Swaps in a minibinder designed against acylphosphatase

The target is a eukaryotic acylphosphatase.

Target sequence: MPRIKYEVFGKVQGVGFRATTQDLAQHIGSLTGYVRNTDRDTVEGEAQGTSARLDKFISGLEKSPAGRVDRVERHDVDEVSGENSFTA

Starting minibinder sequence: NLYSFLLSSNLSESDKKFLFFLFKNQKSAYSFLKKEGKNVEFFSGEEFTLIRFLVILNFVKRVEKKEGFSFFSKGISEEKREEFFFKVLKRFFD

In silico complex, binder last:
């Protein structure tokens, strides 16, 4: 199962971004991972699912209704087994 | 896209009641969040968009499930409902 690490740059902390991201993951379905605020004024996390679902997830982050997203970075990471939710 | 998916969601009567509650209380929510030092742009634009309200609704439902609380349960006082609402809003904007 593909897994990515991502980081979201922009006006993304204190704007409901993590809750919105969790909603996005649930709407896409069959995604596991997490989202959290960083000490760099960004939001980061990991997401695991099919490549098509990960592409939808990244596109959804870029178009998030929360705050203002300037860019999203992603890279592949090793799969995590036993993960059954997308947490914030 | 995310907006299309959120707009096509089915709404229960409970969901509609929450959205009307949010509409009725959006000025109070704005004032509360401003006092808490939160970014109130989510509320202060020309108006809430439906998508933003739906995101808040879904967040509230996740908190209800986690804490075993029902926002419109028959026995809950309006005071307790307001306490829960503002608690969840503060958390939404963390």
């Amino acid at each position: 199962m593909p897994r990515i690490k991502y980081e979201v740059f922009g006006k993304v902390q204190g704007v409901g971004f993590r809750a919105t991201t969790q909603d996005l993951a649930q709407h896409i379905g069959s995604l596991t991972g997490y989202v959290r605020n960083t000490d760099r004024d960004t939001v980061e996390g990991e997401a695991q699912g099919t490549s098509a679902r990960l592409d939808k997830f990244i596109s959804g982050l870029e178009k998030s209704p929360a705050g203002r997203v300037d860019r999203v970075e992603r890279h592949d990471v090793d799969e995590v087994s036993g993960e059954n939710s997308f947490t914030a | 896209n995310l907006y299309s998916f959120l707009l096509s969601s089915n709404l229960s009567e409970s969901d509609k009641k929450f959205l009307f509650f949010l509409f009725k209380n959006q000025k109070s929510a704005y004032s509360f969040l401003k006092k808490e030092g939160k970014n109130v742009e989510f509320f202060s634009g020309e108006e809430f968009t439906l998508i933003r309200f739906l995101v808040i609704l879904n967040f509230v439902k996740r908190v209800e499930k986690k804490e075993g609380f029902s926002f419109f349960s028959k026995g809950i006082s309006e005071e307790k409902r307001e306490e829960f609402f503002f608690k969840v809003l503060k958390r939404f904007f963390d």

Every statement about binding here is inferred from computed structures, and neither the structures nor the outcomes were measured.

Mutant 1 combines Glu41Asp, Phe92Lys and Asp94Asn, and its predicted affinity is far lower than that of the starting design, which remains the running best. Binder Phe92, in helix 4, originally packs against target Gly16 and Ala19, while the backbone of terminal Asp94 hydrogen-bonds to target Arg18. Glu41, in a loop, has no stable contact. The mutant cannot be placed reliably on the target. Glycine and alanine leave a surface suited to a flat, nonpolar ring, so the charged lysine is a plausible cause, although the swaps are not separated.

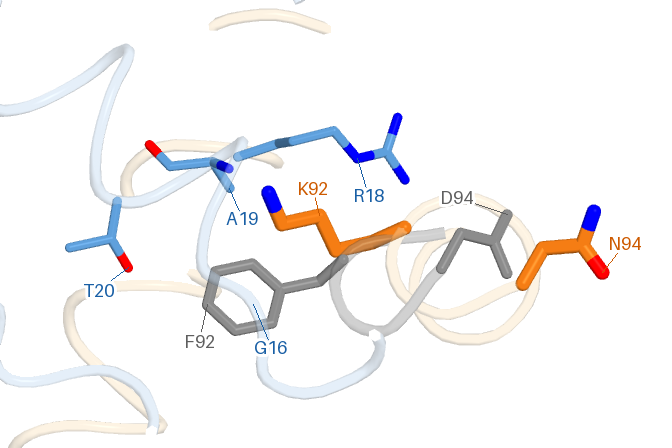
Phe92Lys and Asp94Asn, overlaid on the earlier pose near target Gly16, Arg18, Ala19 and Thr20, with old side chains in gray, new ones in orange and target residues in blue. These views use one predicted model apiece and draw its polar contacts as dashes; the text counts only contacts that most of the models share.

Mutant 2 carries Tyr3Trp, Phe59Pro and Phe93His and is much less likely to bind, by the model. In the running best, Phe59 of helix 3 rests on target Ala19, Phe93 of helix 4 rests on target Val15, and Tyr3 of helix 1 has no consistent contact. No dependable binding mode emerges after the swaps. Proline lacks the backbone NH that a helix needs, and histidine is a more polar partner for valine, so either could contribute.

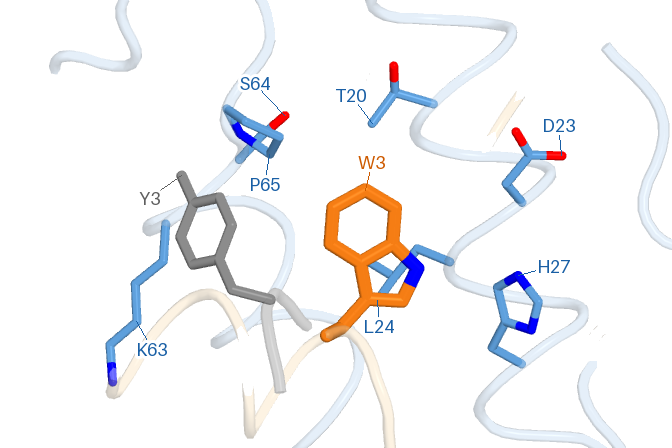
Tyr3Trp beside target Thr20, Asp23, Leu24, His27 and Pro65.

Mutant 3, with Asn1Trp and Phe92His, is expected to have reduced affinity. The binder's first residue has no lasting contact to lose, whereas Phe92 covers target Gly16 and Ala19. The mutant's placement is uncertain. Histidine retains a ring but is smaller and more polar, which suggests that this patch needs hydrophobicity as well as flatness. An effect of the added tryptophan cannot be excluded.

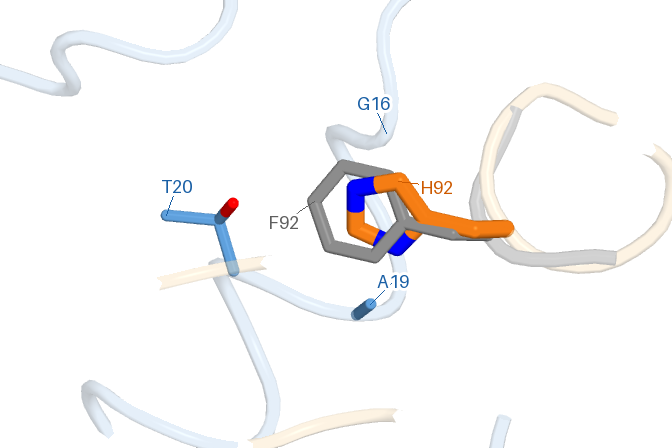
Phe92His beside target Gly16, Ala19 and Thr20.

Mutant 4 introduces Ile51Tyr, Phe92Thr and Phe93Asn, and the result is a large predicted loss. Ile51, in helix 3, lies against target Pro65 in the running best, and the two phenylalanines together cover target Val15, Gly16 and Ala19. The model finds no convincing complex for the mutant. Replacing both rings with small polar groups probably removes much of the nonpolar surface that helix 4 presents, though the bulkier tyrosine may also matter.

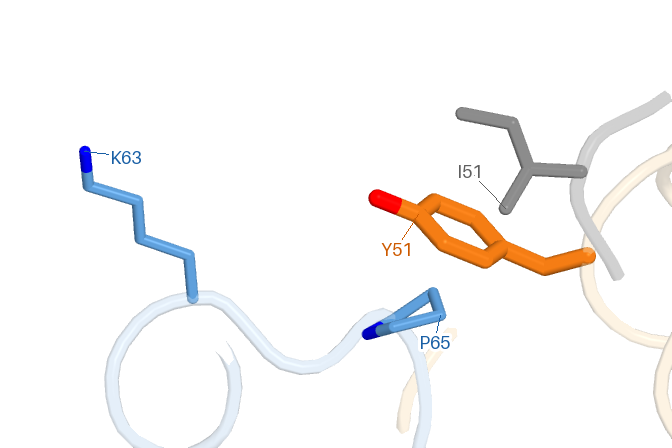
Ile51Tyr, overlaid on the earlier pose near target Lys63 and Pro65.

In mutant 5, the pair Val55Lys and Asp94Ser is predicted to be very harmful. Val55, in helix 3, packs against target Thr20 before the swap, and afterwards the binder has no well-defined position. Asp94 bonds to target Arg18 through its backbone, which serine also provides. Lysine is therefore the likelier cause, since it puts a long, charged chain where a compact, nonpolar one meets the target.

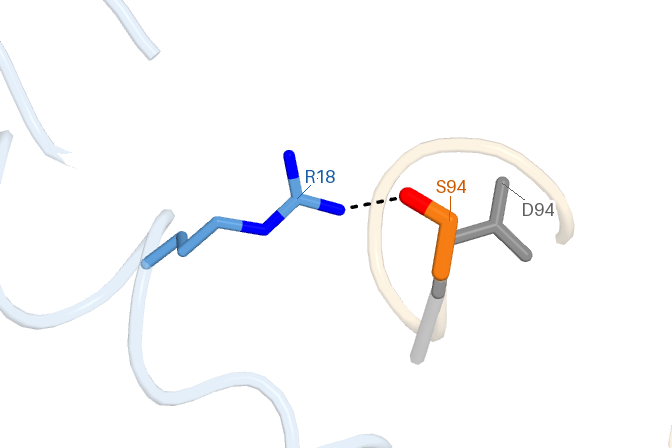
Asp94Ser beside target Arg18.

Mutant 6 makes the swaps Tyr3Val, Phe5Thr and Phe93Trp, and predicted affinity is lower. Of these binder residues, only Phe93 has a stable contact in the running best, with target Val15. The model cannot settle on a complex for the mutant. Tryptophan may be too large for the site, or helix 1 may suffer from trading two aromatic residues for β-branched ones, which favor helices less.

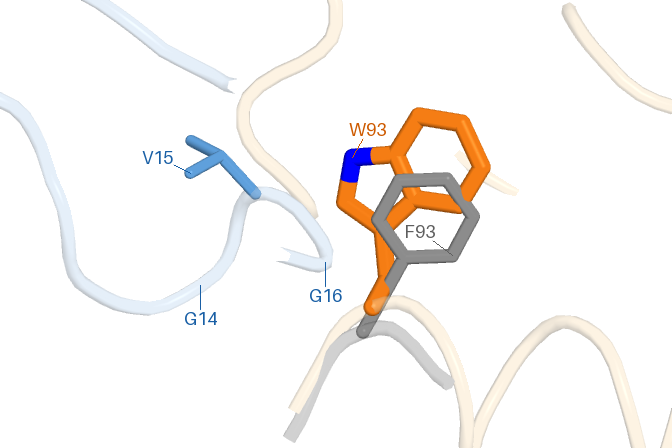
Phe93Trp beside target Gly14, Val15 and Gly16.

Mutant 7 pairs Glu41Asp with Ile51Phe, a combination predicted to be harmless but no improvement. Binder Phe51 packs against target Pro65 just as isoleucine does, and position 41 has no regular contact with either acidic side chain. One hydrophobic group apparently substitutes for another against the proline ring. The result also makes Glu41Asp an unlikely explanation for mutant 1. Neither swap is carried forward.

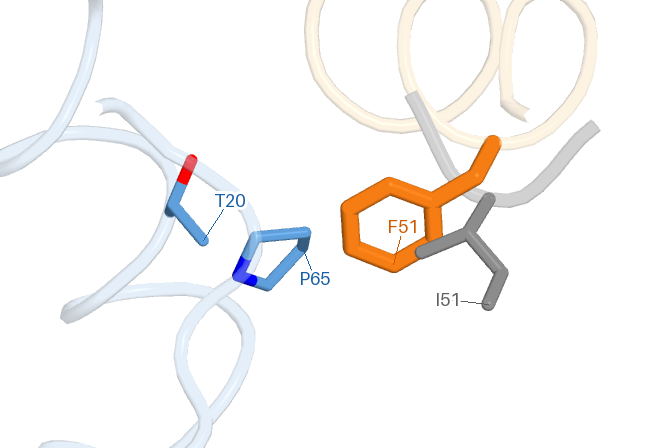
Ile51Phe beside target Thr20 and Pro65.

Mutant 8 contains Leu2Met and Tyr30Arg and is more likely to bind, by the model. Neither binder position, one in the N-terminal loop and the other in helix 2, holds a steady contact with the target before or after its swap. The contacts therefore do not explain the gain, and it cannot be assigned to either residue. Both swaps are kept, and this mutant becomes the running best.

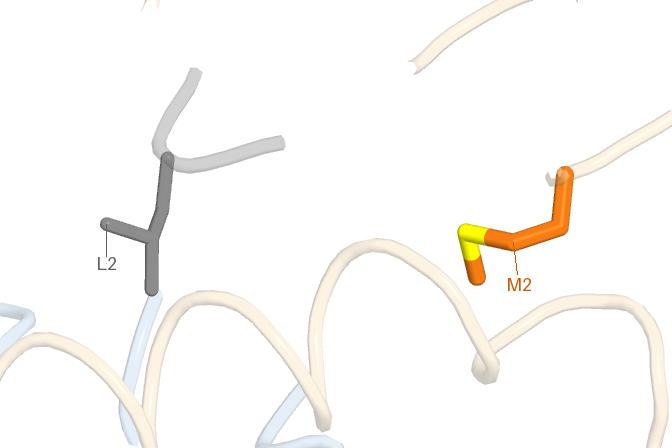
Leu2Met, with the old binder overlaid on the new pose and no target residue near enough to be drawn.

For mutant 9, Phe42Met and Arg62Ile together give a steep predicted loss. In the running best, loop residue Phe42 packs against target Ala66. Arg62, in helix 3, hydrogen-bonds to the backbone of target Ala19 and to target Gln22 and Gln26, and also lies along Gln22. The mutant has no credible docked arrangement. Isoleucine has neither the reach nor the hydrogen-bond donors of arginine, so loss of this polar network is a reasonable explanation, with a possible contribution from position 42.

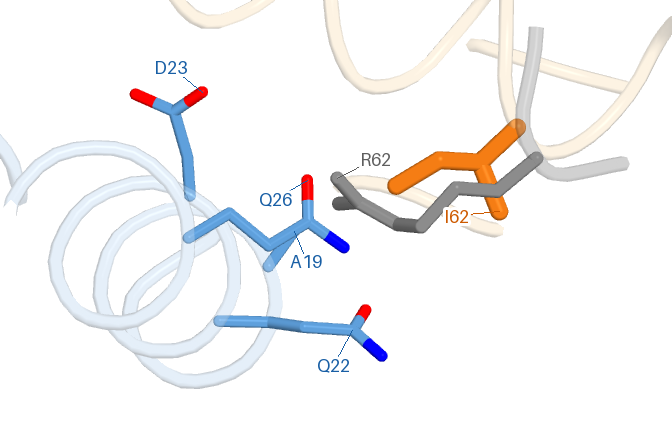
Arg62Ile beside target Ala19, Gln22, Asp23 and Gln26.

Mutant 10 brings together Asn39Glu, Ile51Tyr and Val55Arg, which are expected to reduce affinity sharply. The original binder residues all make packing contacts: Asn39, in a loop, with target Val15, Ile51 with target Pro65, and Val55 with target Thr20 and Asp23. No reliable complex remains. Arginine might seem a good partner for Asp23, but, like the lysine in mutant 5, it may be too long for the space at position 55. The new charge at 39 and the hydroxyl at 51 could also suit their nonpolar neighbors poorly.

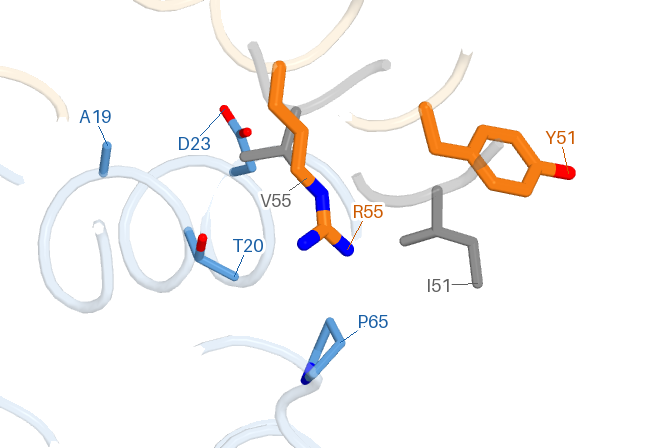
Val55Arg and Ile51Tyr beside target Ala19, Thr20, Asp23 and Pro65.

Mutant 11 carries Gln26Arg, Leu50Phe and Asp94Ser, and its predicted affinity is far higher. Binder positions 26, in helix 2, and 50, in helix 3, have no persistent target contact in either form. Ser94 keeps the backbone hydrogen bond to target Arg18 and adds a side-chain hydrogen bond to it, as a serine hydroxyl is able to do. Elsewhere, binder Met2 now packs against target Ser59, Gly60 and Lys63. In exchange, the binder loses the packing of Phe42 on target Ala66 and of Val55 on target Asp23, along with the bond from Arg62 to target Gln26.

These distant changes suggest that the binder sits somewhat differently, and no single swap can be credited. The presence of Ser94 does strengthen the case against lysine in mutant 5. All three swaps join Met2 and Arg30 in the new running best.

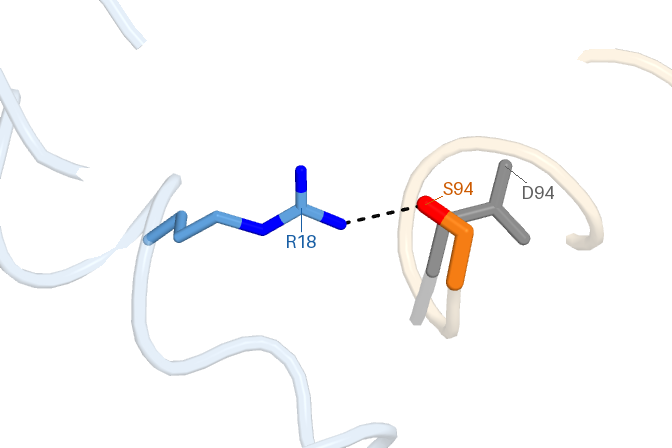
Asp94Ser beside target Arg18.

Mutant 12, with Glu47Asn, Arg52Gln and Val55Arg in helix 3, is far less likely to bind, by the model. In the running best, Arg52 hydrogen-bonds to the backbone of target Pro65, Val55 packs against target Ala19 and Thr20, and Glu47 has no stable partner. The mutant's position on the target is unresolved. The shorter glutamine may fail to reach the proline carbonyl, while arginine at 55 may crowd the target helix.

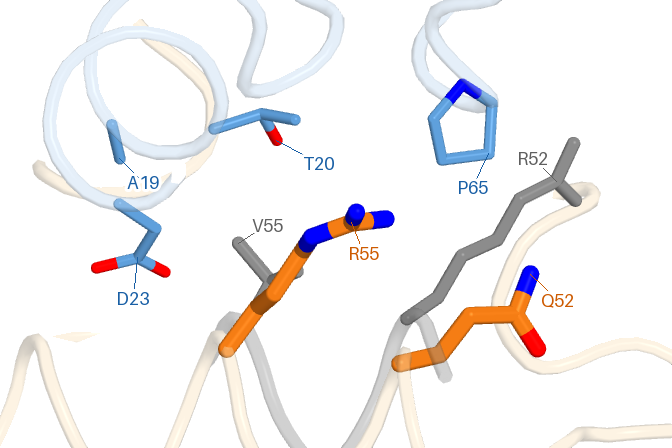
Val55Arg and Arg52Gln beside target Ala19, Thr20, Asp23 and Pro65.

A large predicted loss follows from Phe53Met and Val55Arg in mutant 13. Binder Phe53, in helix 3, makes no consistent contact, so Val55, against target Ala19 and Thr20, is the only direct contact altered. The model again yields no trustworthy complex. This points more firmly to a poor fit of arginine at 55, although Phe53 could matter to the binder's own fold.

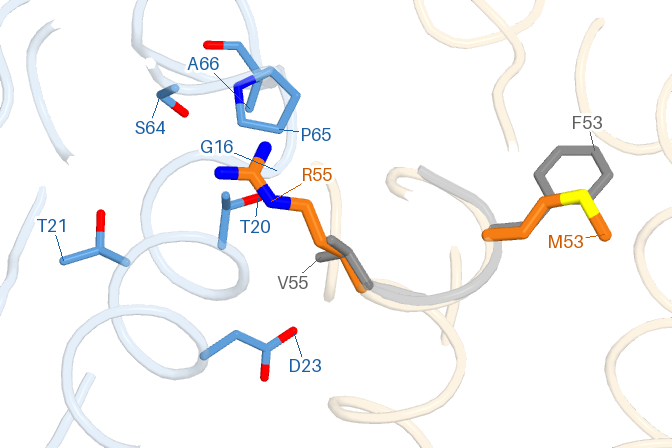
Val55Arg and Phe53Met, overlaid on the earlier pose near target Thr20, Asp23 and Pro65.

Mutant 14 combines Ser9Lys, Ile51Phe and Val55Arg, and predicted affinity falls far below that of the running best. Binder Ser9 lies in a loop without a steady contact, and Ile51 now only grazes target Pro65. The mutant cannot be docked with confidence. Because Phe51 is tolerated in mutant 7, albeit in an earlier background, suspicion falls mainly on the loss of valine against target Ala19 and Thr20.

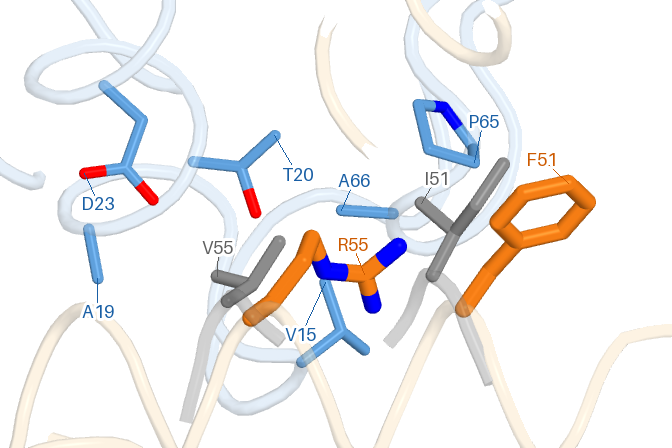
Val55Arg and Ile51Phe beside target Ala19, Thr20, Asp23 and Pro65.

In mutant 15, Ile51Phe, Val55Arg and Val63Ser are predicted to be strongly harmful. Binder Val63, in helix 3, has no regular target contact, and Ile51 has only its marginal one with target Pro65. As with mutant 14, no clear binding mode is found. The similar result with a different third swap is consistent with a shared cause, most plausibly arginine displacing the close packing of Val55.

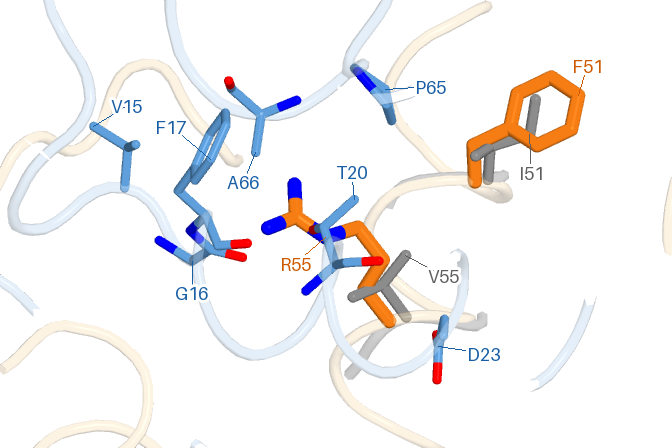
Val55Arg and Ile51Phe, overlaid on the earlier pose near target Val15, Thr20, Asp23 and Pro65.

Mutant 16 introduces Tyr3Ile, Phe5Tyr and Phe42Arg, which are expected to reduce affinity greatly. In the running best, unlike the starting design, both helix 1 residues engage the target. Tyr3 packs against target Thr20, Leu24, Gly60, Ser64 and Pro65 and hydrogen-bonds to the Gly60 backbone, while Phe5 packs against target Asp23 and His27. A complex is still modelled, but neither Ile3 nor Tyr5 holds a contact, and binder Met2 loses its packing on target Ser59, Gly60 and Lys63.

Binder position 42 goes from brushing target Val15 to packing on target Gly67, and Val55 and Arg62 regain their contacts with target Asp23 and Gln26, respectively. These gains apparently do not offset the release of the N-terminal segment. Isoleucine lacks both the ring and the hydroxyl of Tyr3, making it a likely contributor, although its effect is not isolated.

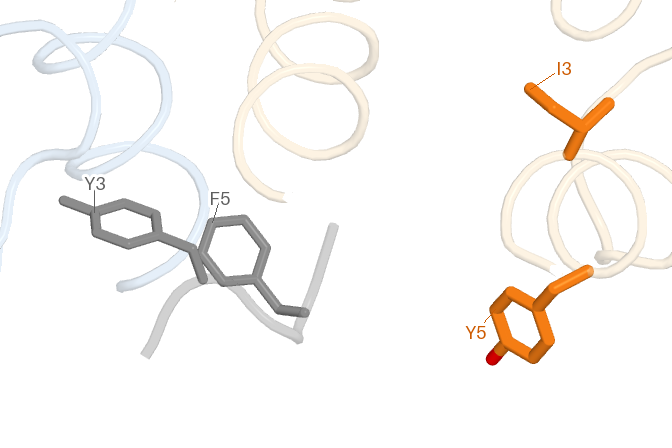
Tyr3Ile and Phe5Tyr, with the old binder overlaid on the new pose and no target residue near enough to be drawn.

Mutant 17 carries Glu41Asp, Phe59Leu and Arg62Leu and shows a large predicted loss. In the running best, Glu41 forms a salt bridge with target Lys11, and Phe59 packs on target Ala19. Arg62 hydrogen-bonds to the Ala19 backbone, bonds to and packs on target Gln22, and forms a salt bridge with target Asp23. The mutant has no reliable placement. Leucine at 62, like isoleucine in mutant 9, cannot make these polar interactions. The smaller residue at 59 may add to the loss, as may Asp41, whose earlier tolerance was seen without the salt bridge.

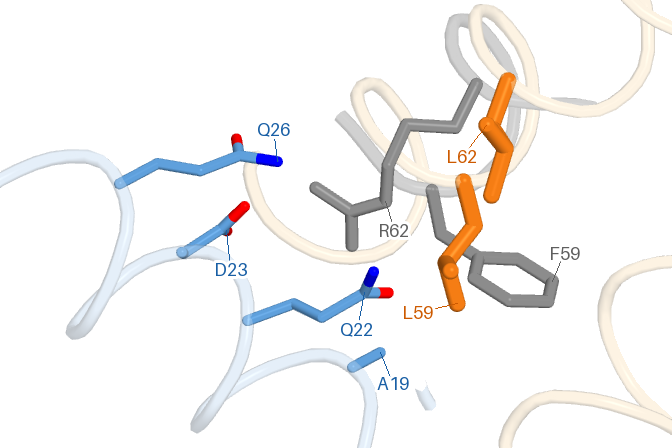
Arg62Leu and Phe59Leu, overlaid on the earlier pose near target Ala19, Gln22, Asp23 and Gln26.

With Arg52Gln and Val55Arg, mutant 18 has much lower predicted affinity. The swaps replace the binder's hydrogen-bond donor to the target Pro65 backbone and the valine packed on target Ala19 and Thr20, and no well-supported complex results. Glu47Asn is thus not needed for a loss like that of mutant 12. Since Val55Arg also accompanies large losses when Arg52 is intact, the cost of Arg52Gln itself remains unknown.

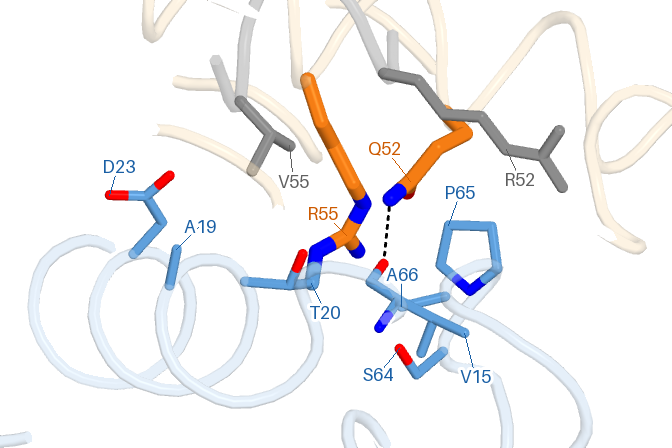
Val55Arg and Arg52Gln beside target Ala19, Thr20, Asp23 and Pro65.

The best design overall is mutant 11, which differs from the start by Leu2Met, Gln26Arg, Tyr30Arg, Leu50Phe and Asp94Ser. Its predicted affinity is far higher than that of the starting design, and its interface is modelled with confidence.

Final sequence: NMYSFLLSSNLSESDKKFLFFLFKNRKSARSFLKKEGKNVEFFSGEEFTFIRFLVILNFVKRVEKKEGFSFFSKGISEEKREEFFFKVLKRFFS

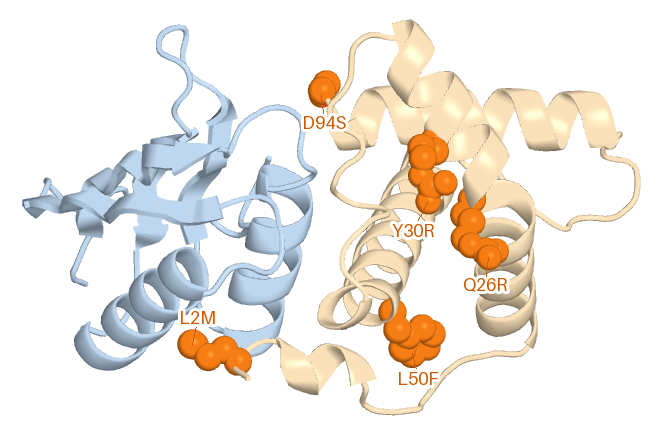
The final complex, with the target in pale blue, the binder in pale orange and the side chains that differ from the start as orange spheres.

Against this target, the predictions favor nonpolar packing on the stretch from Gly14 to Thr20. The binder supplies a compact valine at 55 against target Ala19 and Thr20, and phenylalanines at 59 on Ala19, at 92 on Gly16 and Ala19, and at 93 on Gly14 and Val15. At the N-terminus, the favored design has Tyr3, whose ring and hydrogen bond engage the patch around target Leu24, Gly60 and Pro65, flanked by Met2 and Phe5. Binder Phe48 also covers Pro65.

Around this packing, the predictions favor polar side chains matched to specific partners. Binder Arg62 serves target Ala19, Gln22 and Asp23, while Asn58 also bonds to Asp23. Binder Arg52 reaches the target Pro65 backbone, Glu41 pairs with target Lys11, and Ser94 bonds to target Arg18. The changes to avoid are long, positively charged residues at 55, aliphatic residues at 62 or 3, polar replacements for Phe92 or Phe93, and proline within helix 3. Every mutant contains more than one swap, so these preferences are inferences, best supported where a loss recurs with different accompanying swaps, as at positions 55, 62 and 92.